# Design review: a minibinder against an AlpA family transcriptional regulator

The binder covers a largely helical surface of its target, an AlpA family transcriptional regulator, where a hydrophobic patch is bordered by charged and polar side chains. The 90-residue minibinder meets it mainly with its second and third helices. All structures and binding effects here are computed, not measured.

Target sequence: MNDIAQNNVGMIDEKEAMRMIKVSSRMTISKYTKLYNFPKPIRTHPKQYLESEVVQWILNGGINQKSS

Starting binder: SQEAIDDAAMKKAGNSVLLQIFRKASAHIRALKNGEQLGMTSAGAQMLLRWLARELKASKDPYERAGIRILQRRIRELKALLEKQDAANQ

In silico complex, binder last:
């Protein structure tokens, strides 16, 4: 069955997440998490993100999505 | 319809993330054709196309690869509609 299984989806490091969303500063990606619902990292040490969550954030409008 | 045929092929791809993206992209296309404004821009669609190109390179499963190609085509259609939205908002 074709469920999203988090342990089966690709993880990307913070540098790759930054490249995907065209951000040049870790401070900016931190702001996006706080203000624009950018996904939280799934792991730390180092920070890793679920690639699928980053893709979903883009699809939802990125920094242009309505906060609430 | 072509959307229904493509949805069935996306189910065969065996990747629920791709299927979810496909269905949301299809809903976005319907919304845009119905005159609705979206927060997503054509730049976001371009980011997704670059991501899908990398996913296709990495995928070894022919059903998943076929699903990725279907999704690329759908996202290109979405991008074209979003470009019209972007222009209208200038």
């Amino acid at each position: 069955m074709n469920d999203i299984a988090q342990n089966n989806v690709g993880m990307i490091d913070e540098k790759e997440a930054m490249r995907m969303i065209k951000v040049s500063s870790r401070m900016t990606i931190s702001k996006y998490t706080k203000l624009y619902n950018f996904p939280k990292p799934i792991r730390t040490h180092p920070k890793q993100y679920l690639e699928s969550e980053v893709v979903q954030w883009i699809l939802n409008g990125g920094i242009n999505q309505k906060s609430s | 319809s072509q959307e229904a045929i493509d949805d069935a092929a996306m189910k065969k791809a065996g990747n629920s993330v791709l299927l979810q993206i496909f269905r949301k992209a299809s809903a976005h296309i319907r919304a845009l054709k119905n005159g609705e404004q979206l927060g997503m821009t054509s730049a976001g669609a371009q980011m997704l196309l670059r991501w899908l190109a990398r996913e296709l390179k990495a995928s070894k499963d022919p059903y998943e690869r076929a699903g990725i190609r279907i999704l690329q085509r759908r996202i290109r259609e979405l991008k074209a509609l979003l470009e019209k939205q972007d222009a209208a908002n200038q």

Each round modifies the incumbent, the best design so far. Target residues are always labelled as such; all others belong to the binder.

## Round 1: S16→N

S16, in helix 2, has no lasting contact with the target. Given S16→N, the model expects essentially unaltered binding. Asparagine finds no partner either, which probably explains why exchanging these small polar residues matters little. The incumbent keeps S16.

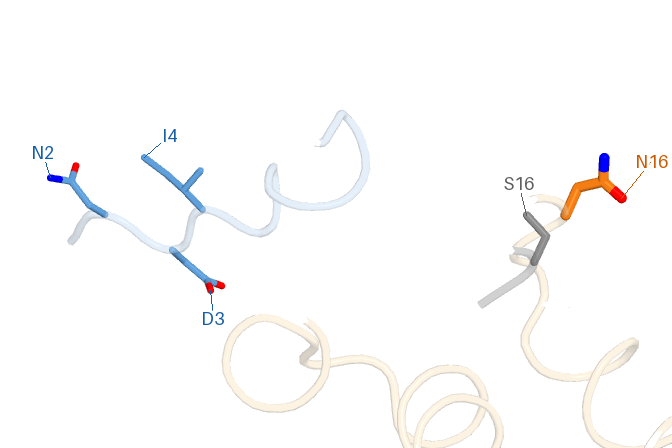
S16→N with target N2, D3 and I4, showing the old side chain in gray, the new one in orange and target residues in blue. Only one of the repeated predictions is pictured each time, with dashes for its possible hydrogen bonds; the text counts only contacts that most of the models share.

## Round 2: K24→A/L48→K

K24 in helix 2 rests against target L59, while L48 in helix 3 covers target V55, I58 and L59. The variant is predicted to bind less favorably than the incumbent and is dropped. No reliable bound arrangement emerges. Pressing a charge into the hydrophobic patch is a plausible cause, but the two substitutions cannot be separated.

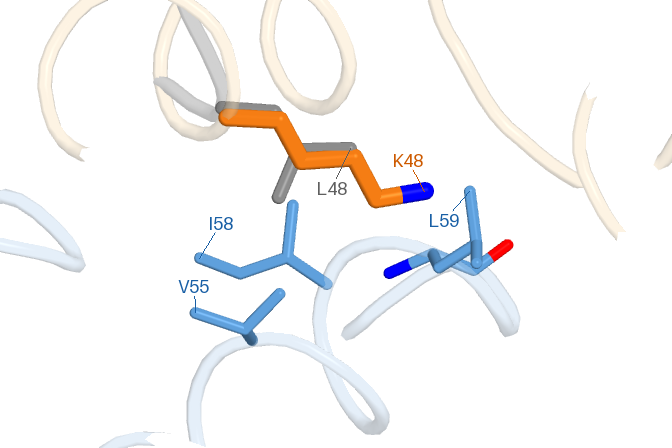
L48→K, overlaid on the incumbent's pose, with target V55, I58 and L59.

## Round 3: K24→L

Here only K24, the lysine lying against target L59, changes. The substitution is predicted to be detrimental to binding, and K24 stays. The model cannot place the variant with confidence, so contacts offer no explanation. This position may prefer a side chain with a polar group.

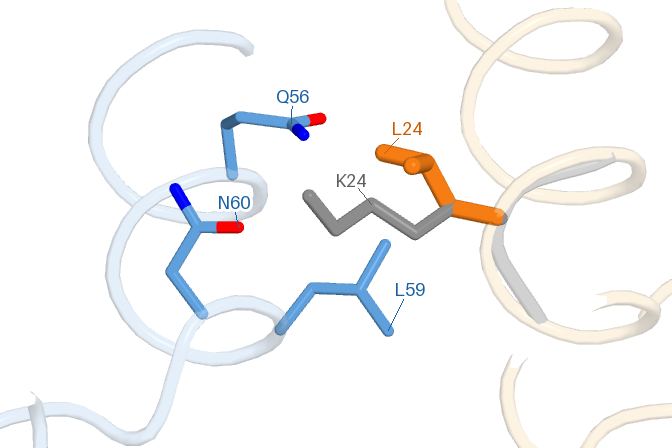
K24→L, overlaid on the incumbent's pose, with target Q56, L59 and N60.

## Round 4: S16→W

S16, which makes no steady target contact, becomes a large aromatic residue. The variant is predicted to lower affinity and is set aside. Its docking is uncertain. Since asparagine is tolerated here, tryptophan's bulk or hydrophobicity may be responsible.

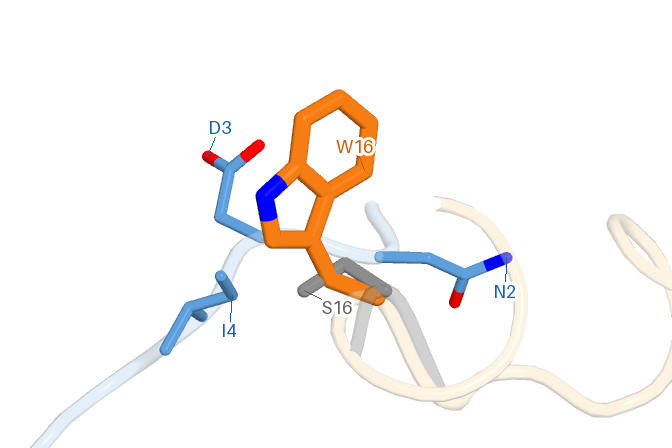
S16→W, overlaid on the incumbent's pose, with target N2, D3 and I4.

## Round 5: W51→L

W51 in helix 3 lies against target M20, E51 and V55 and hydrogen-bonds to that glutamate. With leucine, the model expects diminished binding, so W51 is retained. The variant has no dependable pose. Leucine offers neither the broad ring nor its hydrogen-bond donor, and either loss could matter.

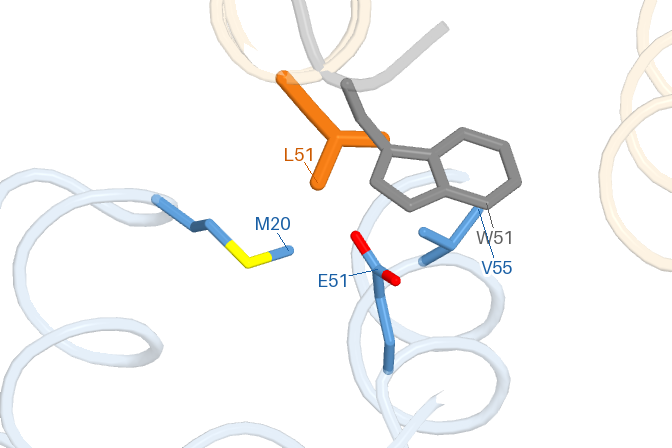
W51→L with target M20, E51 and V55.

## Round 6: G14→A

G14 sits in a loop, without persistent target contact. With alanine there, predicted binding is less favorable than for the incumbent, which stands. No trustworthy pose is available to explain this, though the loop may need a backbone conformation that glycine adopts more easily.

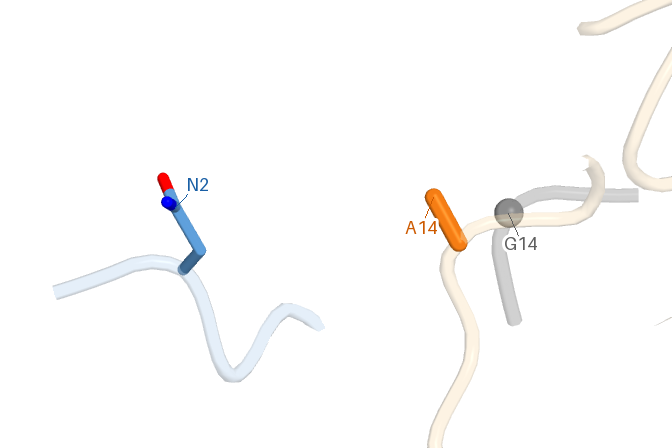
G14→A with target N2.

## Round 7: I21→A

The binder's I21, in helix 2, presses against target V55 and L59. For predicted binding, I21→A is highly beneficial, and the variant becomes the incumbent. Alanine only grazes target V55, Q56 and L59, while V17 gains a contact with target V55 and L48 loses one. This shift suggests that isoleucine crowds the interface and that a smaller residue lets the helices settle differently.

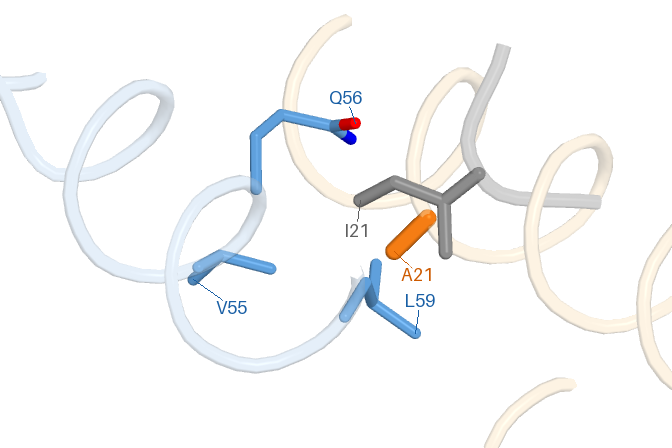
I21→A with target V55, Q56 and L59.

## Round 8: E55→K

E55 in helix 3 holds its negative charge near target E51. The variant is predicted to be strongly affinity-enhancing and is carried forward. K55 forms a salt bridge with target E51. The gain is probably so large because one substitution both removes a repulsion and adds an attraction.

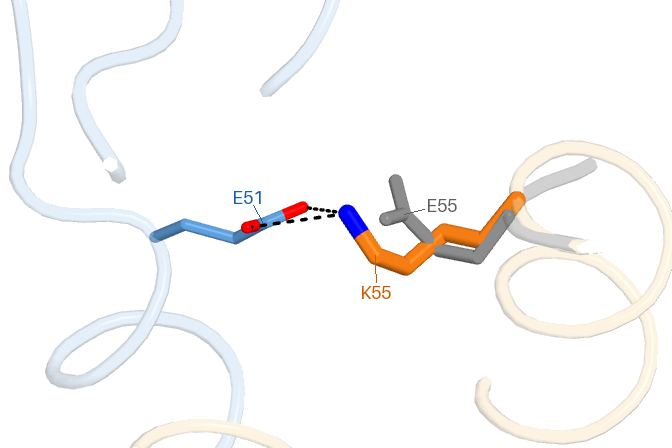
E55→K with target E51.

## Round 9: A21→G/G44→Y

A21 lightly touches target V55, Q56 and L59, and G44 in helix 3 brushes target I58. Given both substitutions, the model expects diminished binding, and neither is kept.

Y44 lies against target I58, G61 and G62 and hydrogen-bonds to the backbone of target I63. However, M47 loses target I58, and G21 no longer reaches target V55. Tyrosine may displace useful packing, or glycine may destabilize helix 2; the pairing leaves this unresolved.

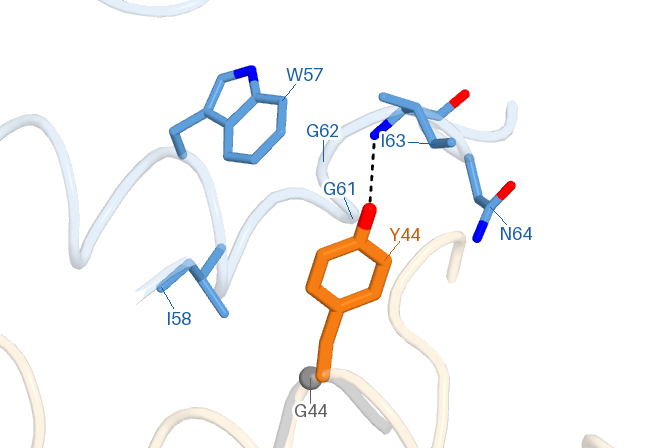
G44→Y with target I58, G61, G62 and I63 and their neighbours.

## Round 10: K24→T

In the incumbent, K24 contacts target L59 and hydrogen-bonds to target N60. The threonine variant is predicted to bind about as favorably, so K24 remains. T24 touches target Q56 and L59 and hydrogen-bonds to that glutamine, which Q20 now also contacts. Combining packing with a hydrogen bond may be why threonine is tolerated, although the earlier leucine was tested in a different background.

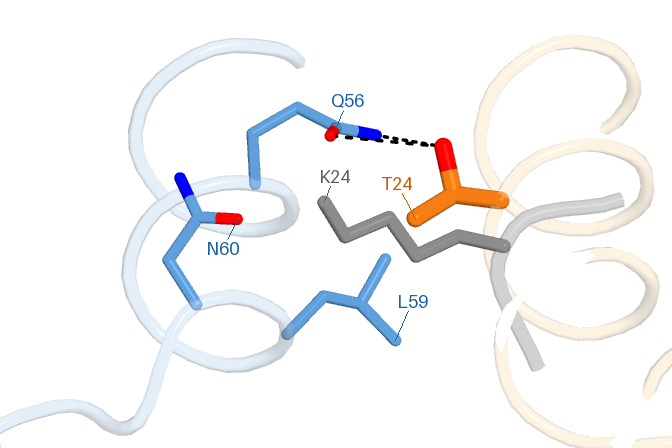
K24→T with target Q56, L59 and N60.

## Round 11: G39→L/R50→D

Loop residue G39 skims target G61 and N64, and R50 in helix 3 sits near the similarly charged target K22. The pair is computed to be beneficial for binding and joins the incumbent.

L39 rests against target N64 and hydrogen-bonds to it through its own backbone. D50 forms a salt bridge with target K22, which M47 now touches too. Both the charge reversal and the loop contact plausibly help, but neither is tested alone.

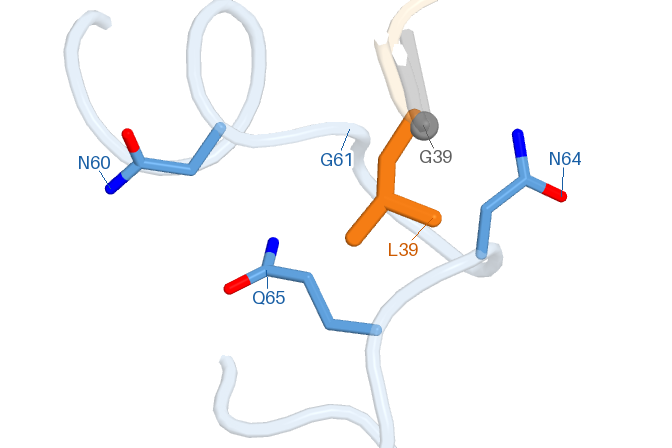
G39→L with target N60, G61, N64 and Q65.

## Round 12: V17→L

V17 in helix 2 contacts target E51 and S52. The variant is predicted to preserve affinity, and the incumbent is unchanged. Leucine keeps both contacts and also reaches target V55, while K24 loses its hydrogen bond to target N60. These changes may roughly cancel.

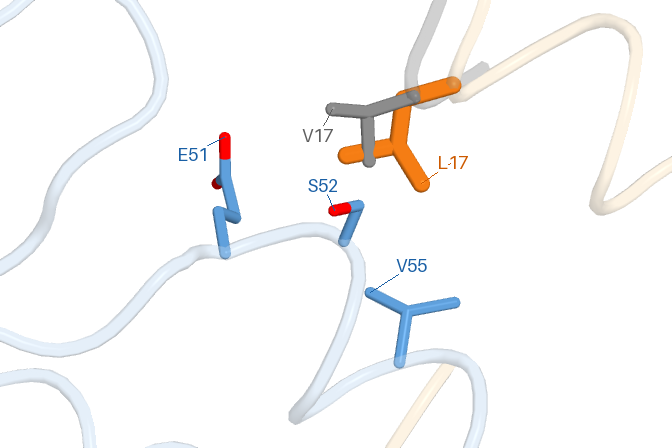
V17→L with target E51, S52 and V55.

## Round 13: H28→F/M47→E

H28 in helix 2 hydrogen-bonds to the backbone of target L59, and M47 in helix 3 nestles among target I21, K22 and I58. The model expects weaker binding from this pair, so it is discarded.

F28 touches target L59 but cannot make the hydrogen bond. E47 keeps methionine's neighbours, placing a carboxylate beside two isoleucines at a cost that the nearby lysine may not repay. Either substitution could account for the decline.

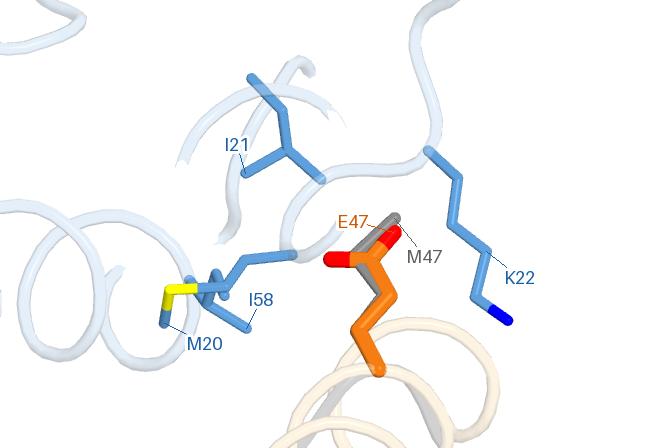
M47→E with target M20, I21, K22 and I58.

## Round 14: A21→E/D50→P

A21 makes glancing contact with target V55, Q56 and L59, while D50 pairs with target K22. The variant is predicted to bind far less favorably than the incumbent and is rejected.

E21 and L48 both press on target V55, V17 loses target E51, and P50 scarcely reaches target K22. Glutamate may restore crowding at position 21 while partly burying a charge. Proline removes the salt bridge and probably disturbs helix 3. Their shares of the loss are unknown.

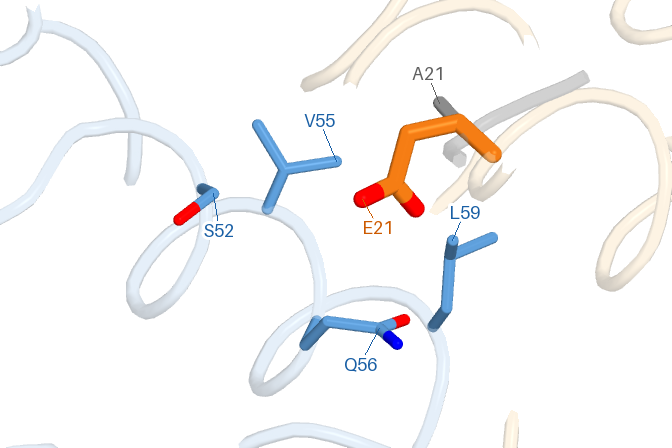
A21→E with target S52, V55, Q56 and L59.

## Round 15: H28→N

H28, hydrogen-bonded to the backbone of target L59, now changes alone. For modelled binding, the substitution is neutral, and H28 stays. Asparagine makes the same backbone bond, suggesting that a donor matters more here than a ring.

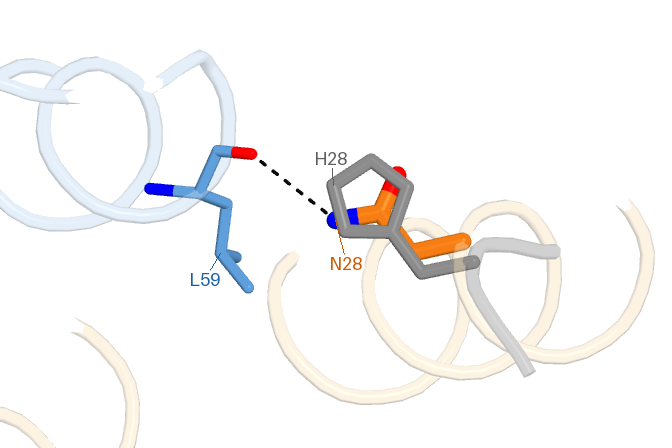
H28→N with target L59.

## Round 16: M40→I

Loop residue M40 leans on target L59. The prediction classes M40→I as affinity-preserving, and the incumbent holds. Isoleucine maintains the contact, so either hydrophobic shape appears adequate.

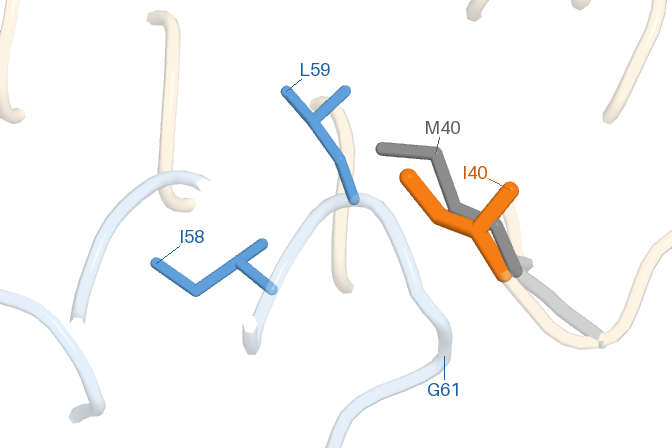
M40→I with target I58, L59 and G61.

## The best design

The final incumbent carries I21→A/G39→L/R50→D/E55→K. It is predicted to bind far better than the start, with a confidently modelled interface.

Final binder: SQEAIDDAAMKKAGNSVLLQAFRKASAHIRALKNGEQLLMTSAGAQMLLDWLARKLKASKDPYERAGIRILQRRIRELKALLEKQDAANQ

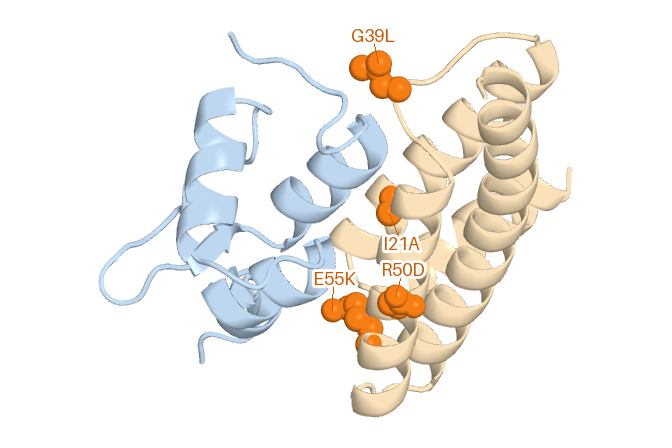
The whole final complex, with the target in pale blue, the binder in pale orange and side chains that differ from the start as orange spheres.

## What this target wants from a binder

The predictions favor hydrophobic cover for target M20, I21, V55, I58 and L59, supplied by M40, M47, L48 and W51. Position 51 prefers tryptophan to leucine, whereas position 40 accepts isoleucine and nearby position 17 accepts leucine. Position 21 does best with a small alanine.

Around that patch, they favor complementary charges: K55 opposite target E51, D50 opposite target K22, and the unvaried R54 opposite target E16. The evidence is clearest for K55, since D50 shares its gain with L39 against target N64. Hydrogen-bonding side chains suit position 24 (lysine or threonine) and position 28 (histidine or asparagine).

The predictions argue against bulk at positions 16 and 21, leucine at 24, alanine in place of G14, and an acid facing target E51. On the less direct evidence of paired substitutions, they also discourage charges at 21, 47 and 48, glycine at 21, phenylalanine at 28, tyrosine at 44 and proline at 50.